The target is an Hpt domain-containing protein, and the sequence here may be just one of its domains. The site includes its N-terminal tail and several helices, which present both hydrophobic and polar side chains. The binder is a nanobody, numbered sequentially along its chain rather than by an antibody scheme.

Target: MSGPQDPVVAEAMNRLWQKYLPQIEERVATLQRAADSLASGDLSPIEQKKAASDAHKLAGVLGTFGLTDGTDLAREAEGLYEGSEEEMRRLAARLATIAEGLQAMIANRK

Starting nanobody: QVQLQESGGGLVQAGGSLRLSCAAAGRTSSKYAMGWFRQAPGKEREFVGTMDWNAGEMYYADSVKGRFIISRDNAKNTVYLQMNSLKPEDTAVYYCAAFRFIGIPGLILAYWGQGTQVTVSS

Here is the predicted structure of the unmutated complex.
């Protein structure tokens, strides 16, 4: 049986979003700090690994809450932080743009 | 488009465990998330938990967190709900749902299974 708009699922997902939003915001902040550190030449291996891990988790959680473009951005960031140092440094501005885009998506979600 | 079949319900003593299964047909993994809901007699259907697609993180209602575990077998297109430390207040018809966001994040298309009864005796 097909189900058009479903308020039960919609209400549940909105409650979950509100519950987990602080954690989601903190993961985006990790990406912002990593991009800032990369731009200043000060990204440590610990910070880089944390950024890759949080990007991975953002890709999952943003998809769960309907922000599939955010999943794509987060996967891109994960790949850059896990890839070659040369490519990561070359695309440092892209990583900053990704973090800004993720923050905007989160801010605009109702 | 999406057909769901729950199984695994039954009668269990308080403190016991059950594992529910939800087999999906016709679904594409990139379009639909899967979740569990339940409806106790005289109450509205309520959220139990859902699993995100990519990272495998699980999200649960506070009433079941720490006791229920969602898992998925992508090869079988099946989602599981392992229910531990069951209490009489867990007695309900349990429903599997497949859902996806349509357009803006507030709009959701959902498909439901027929439900499976779980009864927890004290």
């Amino acid at each position: 049986m097909s189900g058009p708009q479903d308020p039960v699922v919609a209400e549940a997902m909105n409650r979950l979003w509100q519950k987990y939003l602080p954690q989601i915001e903190e993961r985006v902040a990790t990406l912002q700090r990593a991009a800032d550190s990369l731009a200043s030449g000060d990204l440590s291996p610990i910070e880089q690994k944390k950024a890759a891990s949080d990007a991975h988790k953002l890709a999952g959680v943003l998809g769960t809450f309907g922000l599939t473009d955010g999943t794509d951005l987060a996967r891109e960031a994960e790949g850059l932080y896990e890839g070659s140092e040369e490519e990561m440094r070359r695309l440092a501005a892209r990583l900053a743009t990704i973090a800004e885009g993720l923050q905007a998506m989160i801010a605009n979600r109702k | 488009q999406v057909q769901l079949q729950e199984s695994g319900g039954g009668l269990v003593q308080a403190g016991g465990s059950l594992r529910l299964s939800c087999a999906a047909a016709g679904r594409t993994s990139s379009k639909y998330a899967m979740g569990w809901f339940r409806q106790a007699p005289g109450k509205e259907r309520e959220f139990v938990g859902t699993m995100d697609w990519n990272a495998g993180e699980m999200y649960y209602a506070d009433s079941v967190k720490g006791r229920f575990i969602i898992s998925r077998d992508n090869a079988k297109n099946t989602v599981y709900l392992q229910m531990n430390s069951l209490k009489p207040e867990d007695t309900a018809v349990y429903y599997c749902a497949a859902f996806r966001f349509i357009g803006i994040p507030g709009l959701i298309l959902a498909y439901w299974g027929q439900g499976t009864q779980v009864t927890v005796s004290s």

Every structure and every effect on binding below is computed, and none is measured. Each mutant is made from, and compared with, the best design so far.

## Mutant 1

W53N + F99L is predicted to impair binding. In CDR2, position 53 only grazes target T64 with either side chain. In CDR3, F99 packs against target V9 and M13, whereas leucine reaches only V9. Less hydrophobic cover may explain the loss, and the starting design stays.

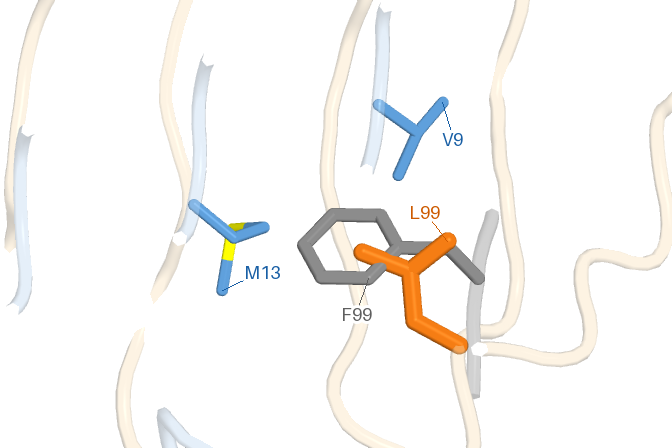
F99L beside target V9 and M13, with the old side chain gray, the new one orange and target residues blue. Dashes in these pictures mark polar contacts in a single prediction; the text counts only contacts that most of the models share.

## Mutant 2

A33N + G106N gives a predicted gain. In CDR1, A33 has no steady contact, but asparagine's amide hydrogen-bonds to the backbone of target T64. N106 in CDR3 only brushes target A10 and N14. CDR2 also engages further, with W53 against target T68 and N54 bonded to the backbone of target H56. These contacts plausibly help, though neither mutation is isolated. Both are carried forward.

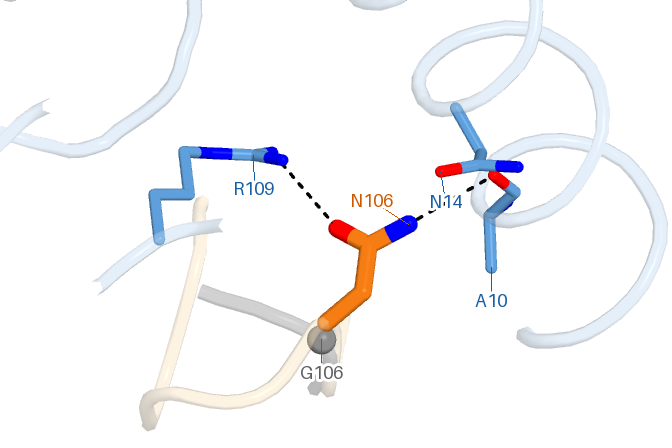
G106N near target A10, N14 and R109.

## Mutant 3

L107R + I108F, both in CDR3, is a poorer predicted binder. Arginine adds packing on target Q5, while phenylalanine keeps isoleucine's contacts with target V9, A10 and M13 and adds a backbone bond to D6. However, binder W53 leaves target G63 and T68, and F101 leaves target M13. The added bulk may displace these rings.

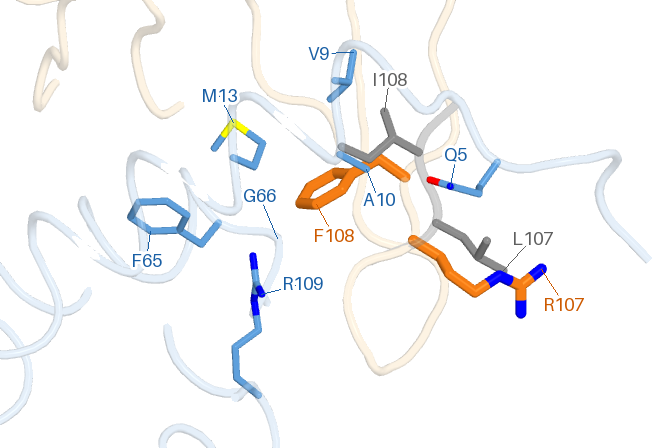
L107R and I108F with target Q5, V9, A10 and M13.

## Mutant 4

F99K + I108V brings a large predicted loss. Lysine still lies against target V9 and M13, but puts a charge on a hydrophobic patch, which is probably costly. The shorter V108 gives up target M13, and binder N54 loses target H56 and G60.

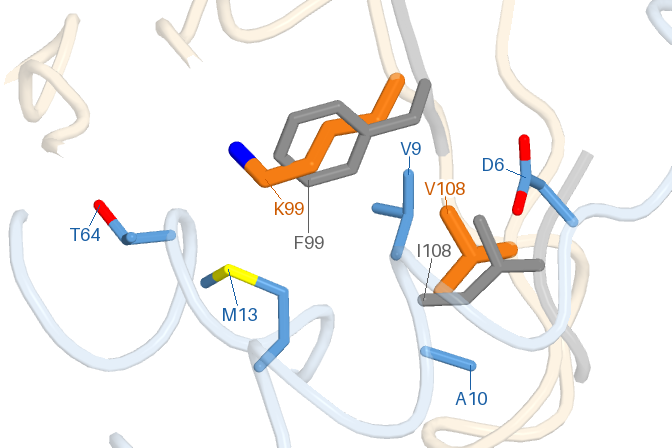
F99K and I108V with target V9, A10 and M13.

## Mutant 5

G56D + I108V is predicted to improve binding. In CDR2, G56 has no steady partner, whereas aspartate hydrogen-bonds to target H56. V108 again gives up target M13, but bonds backbone to backbone with D6. Binder W53 gains packing and a backbone bond at target G60.

This becomes the best design so far. Since I108V appears in mutant 4 too, F99K is the likelier cause of that loss.

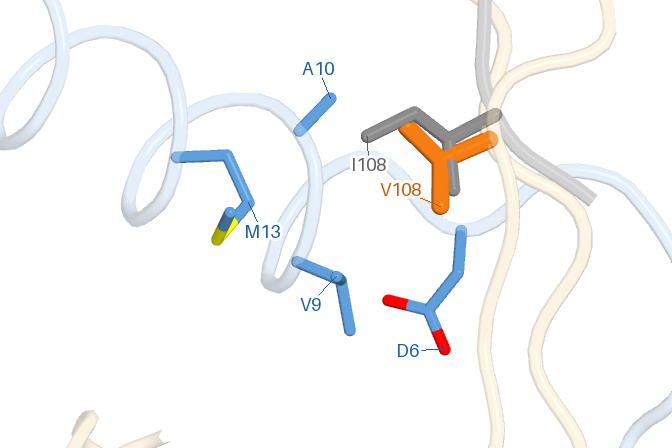
I108V with target D6, V9, A10 and M13.

## Mutant 6

F99Q + V108Y is predicted to be strongly damaging. The polar Q99 keeps target V9 but loses M13. Tyrosine reaches target M13 and hydrogen-bonds to target R109, yet binder F101 loses target M13 and F65. As in mutant 3, a ring at 108 may crowd out F101.

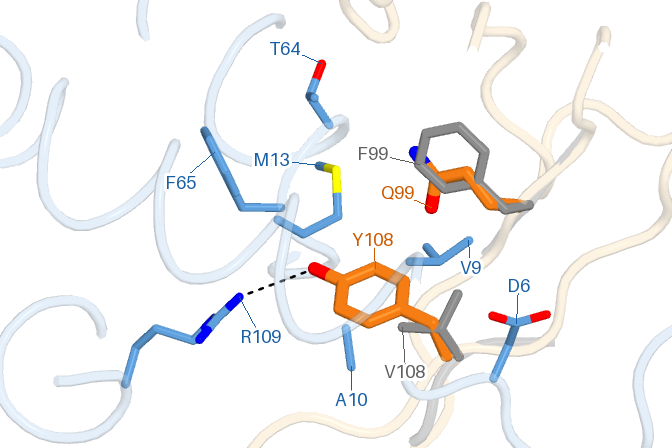
F99Q and V108Y with target V9, M13, F65 and R109.

## Mutant 7

Y59E + A110S is predicted to destabilize the complex greatly. Y59 in CDR2 covers target L16, Y20 and V61. Glutamate instead forms a salt bridge with target K19, while position 110 in CDR3 trades packing on target D6 for a hydrogen bond to S2. The whole nanobody shifts, and N33 loses target T64. The new polar bonds appear to be a poor substitute for the hydrophobic anchor.

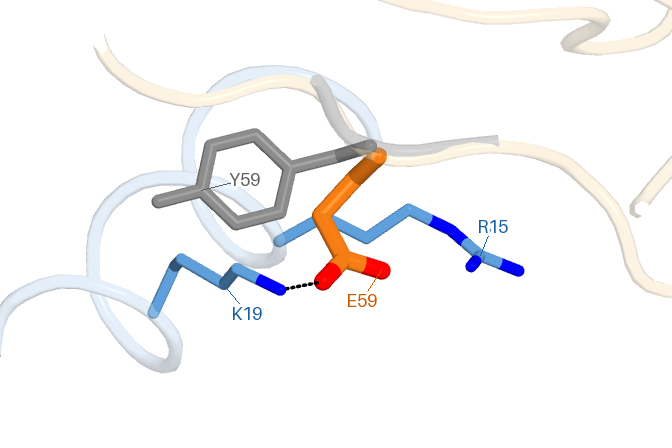
Y59E near target R15 and K19, with the old binder laid onto the new pose.

## Mutant 8

With F99H + L109M comes a predicted loss. Histidine keeps the contacts with target V9 and M13, but its more polar ring probably suits them less. In CDR3, L109 packs on target P4, whereas methionine merely skims G3. Binder W53 also loses its backbone bond to target G60.

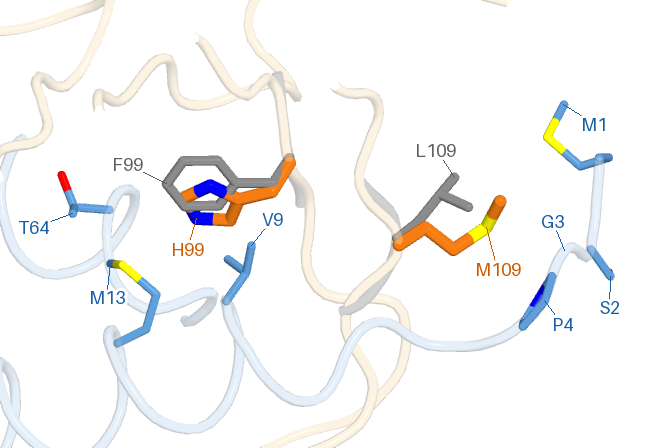
F99H and L109M with target G3, P4, V9 and M13.

## Mutant 9

N54D + L109F is predicted to impair binding. N54 bonds to the backbone of target H56 and packs on G60. Aspartate, lacking the amide's hydrogen donor, does neither and only grazes target R75, while neighbouring W53 loses target G60 too. F109 covers target G3 as well as P4, apparently too little to compensate.

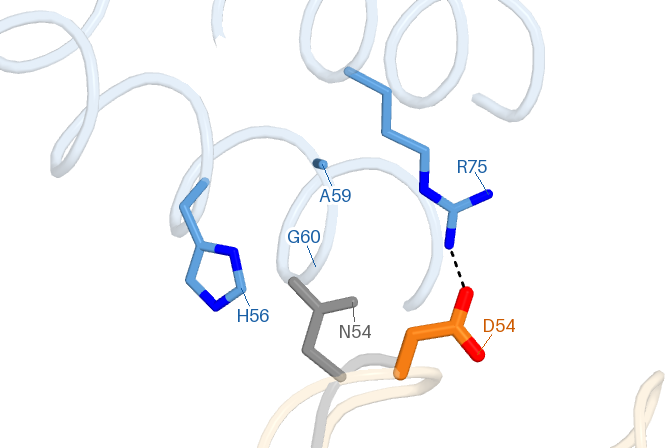
N54D with target H56, G60 and R75.

## Mutant 10

D56N + F101G is a far poorer predicted binder. Asparagine does not hold the bond to target H56. Glycine removes a CDR3 ring that spans target M13, F65 and G66, leaving a faint touch on G66. Binder W53 also loosens from target G60 and G63. Either mutation could contribute heavily.

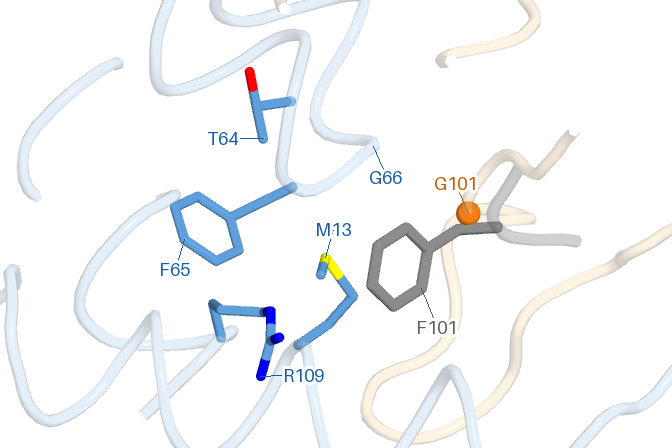
F101G with target M13, F65 and G66.

## Mutant 11

For L109H + A110F, the predicted loss is large. Histidine still packs on target P4, while position 110 moves from target D6 to V9. Binder P105 and N106 lose their hydrogen bonds to target N14, suggesting that the bulkier or more polar replacements disturb CDR3.

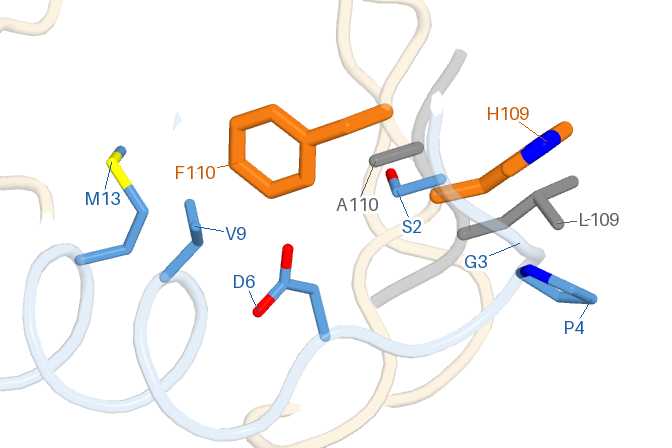
L109H and A110F with target P4, D6 and V9.

## Mutant 12

Y59I + I104P is predicted to be damaging. Isoleucine at 59 keeps target L16 and Y20 but exchanges V61 for T64 and F65. In CDR3, I104 packs on target G66, L67 and R109, while proline makes no steady contact. Losing that packing, along with W53's hold on target G60, may explain the result.

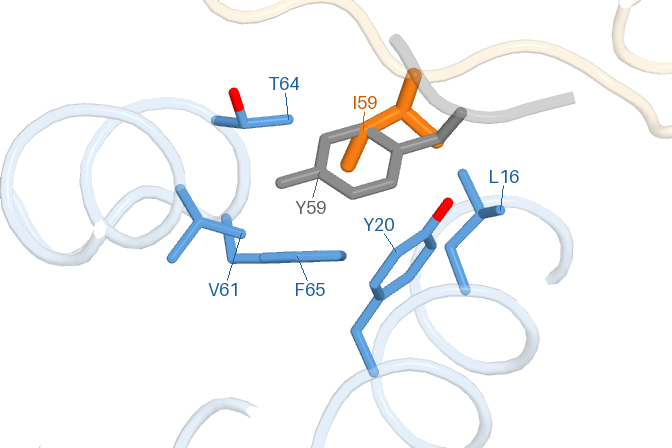
Y59I with target L16, Y20, V61, T64 and F65.

## Mutant 13

W53Q + N54W is predicted to destabilize the complex. W53 lies across target G60, G63, T64 and T68, where the glycines leave room for a broad ring, and hydrogen-bonds to the first three. Glutamine keeps none of this. W54 bonds to target H56 and packs around A59, G60 and R75, but binder D56 loses its own bond to that histidine. A tryptophan one place along seems unable to do the same job.

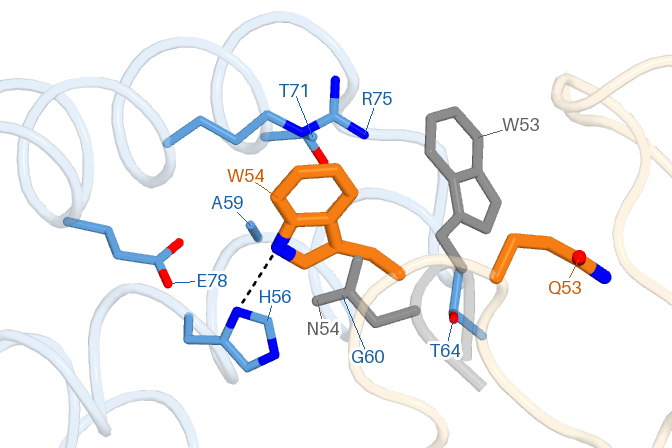
W53Q and N54W with target H56, G60, T64 and R75.

## Mutant 14

N54D + L109I gives a predicted loss. This time aspartate forms a salt bridge with target R75, and isoleucine preserves the packing on target P4. Yet, as in mutant 9, both 53 and 54 leave target G60, and N33 no longer packs on target T64. The repetition suggests that asparagine helps seat CDR2.

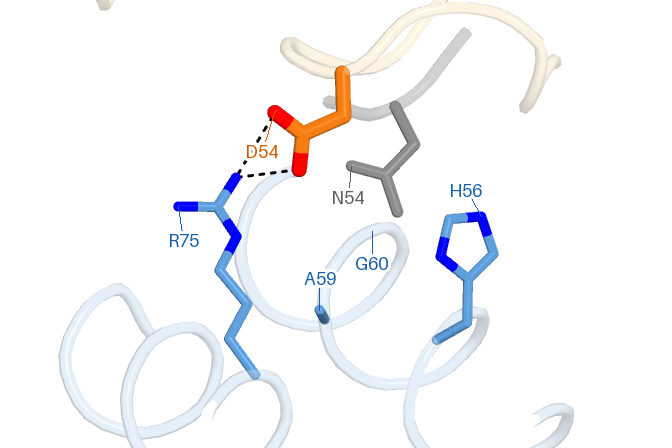
N54D with target H56, G60 and R75.

## Mutant 15

N33L + W53L is predicted to impair binding severely. L33 packs on target T64 but cannot hydrogen-bond to its backbone. L53 only grazes target T64, losing tryptophan's whole network, and binder N54 loses its bond to target H56. Hydrophobicity alone seems insufficient here.

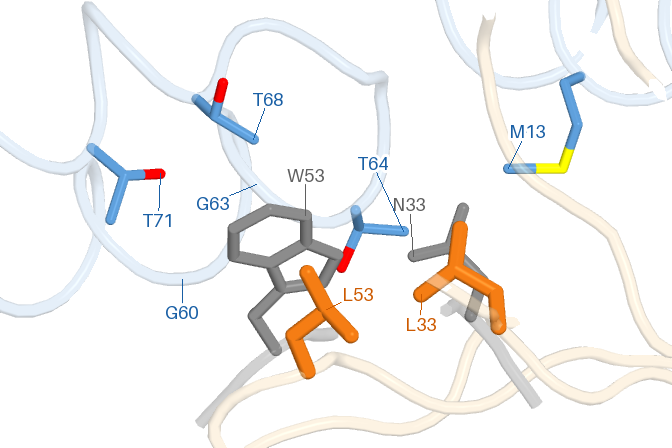
N33L and W53L with target G60, G63, T64 and T68.

## Mutant 16

D56P + Y59L is a poorer predicted binder. Proline loses the bond to target H56 and just brushes G60. Leucine, like isoleucine earlier, keeps target L16 and Y20 but swaps V61 for T64 and F65. Binder D52 and W53 both leave target G60, so either mutation may be unseating CDR2.

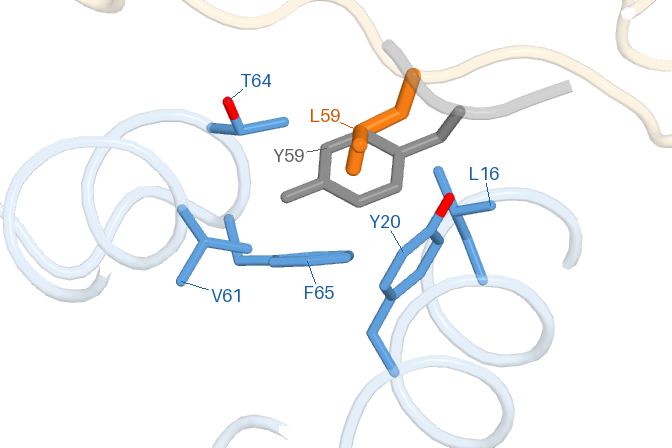
Y59L with target L16, Y20, V61, T64 and F65.

## Mutant 17

N33S + P105L is predicted to be tolerated, with essentially no change. Serine loses the hydrogen bond to target T64, L105 in CDR3 lacks proline's backbone bond to target N14, and binder I104 loses its packing. The contacts do not explain why this costs so little, but they caution against calling any of these interactions essential. The best design so far stays.

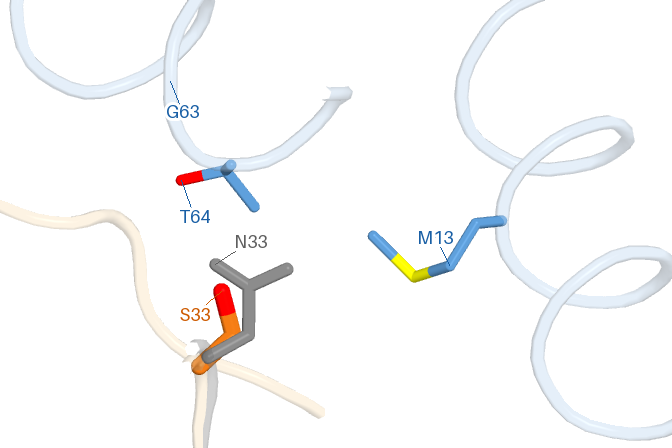
N33S with target M13, G63 and T64.

## The final design

The best overall is mutant 5, carrying A33N + G56D + G106N + I108V. It shows a large predicted gain over the start, with moderate confidence in the modelled interface.

Final nanobody: QVQLQESGGGLVQAGGSLRLSCAAAGRTSSKYNMGWFRQAPGKEREFVGTMDWNADEMYYADSVKGRFIISRDNAKNTVYLQMNSLKPEDTAVYYCAAFRFIGIPNLVLAYWGQGTQVTVSS

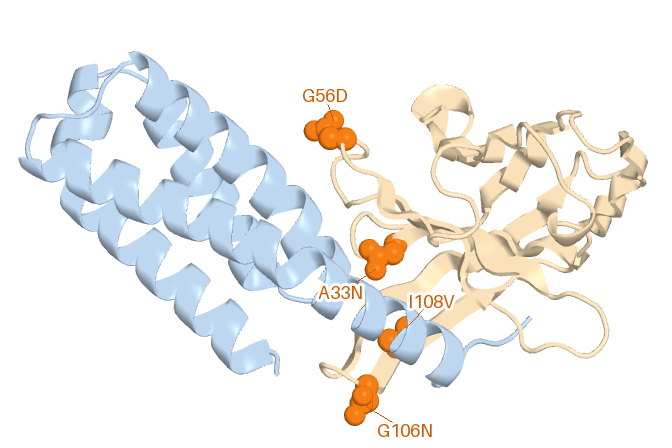
The final complex, with the target pale blue, the binder pale orange and side chains that differ from the start as orange spheres.

## What this target wants

Because the mutations come in pairs, preferences at single positions are inferences. The predictions favor hydrophobic cover for the target's helices: binder F99 and F101 over target V9, M13 and F65, and binder Y59 over target L16, Y20 and V61. Framework F37, F47 and W112 extend this surface, and D62 pairs with target K19.

Around target H56 to T68, they favor W53's broad ring, N54's amide for the backbone of target H56, and D56's carboxylate for a hydrogen bond to that histidine. Asparagine at 33 and 106 supplies bonds to target T64 and N14, although serine at 33 appears acceptable. Near the target's N-terminus, they favor compact aliphatic side chains in binder V108, L109 and A110.

The predictions disfavor polar or charged replacements at binder 59 and 99, smaller side chains at 53, 59, 99 and 101, aspartate at 54, and rings at 108 to 110. A new salt bridge or extra contact is not expected to pay if it displaces the aromatic packing or unseats CDR2.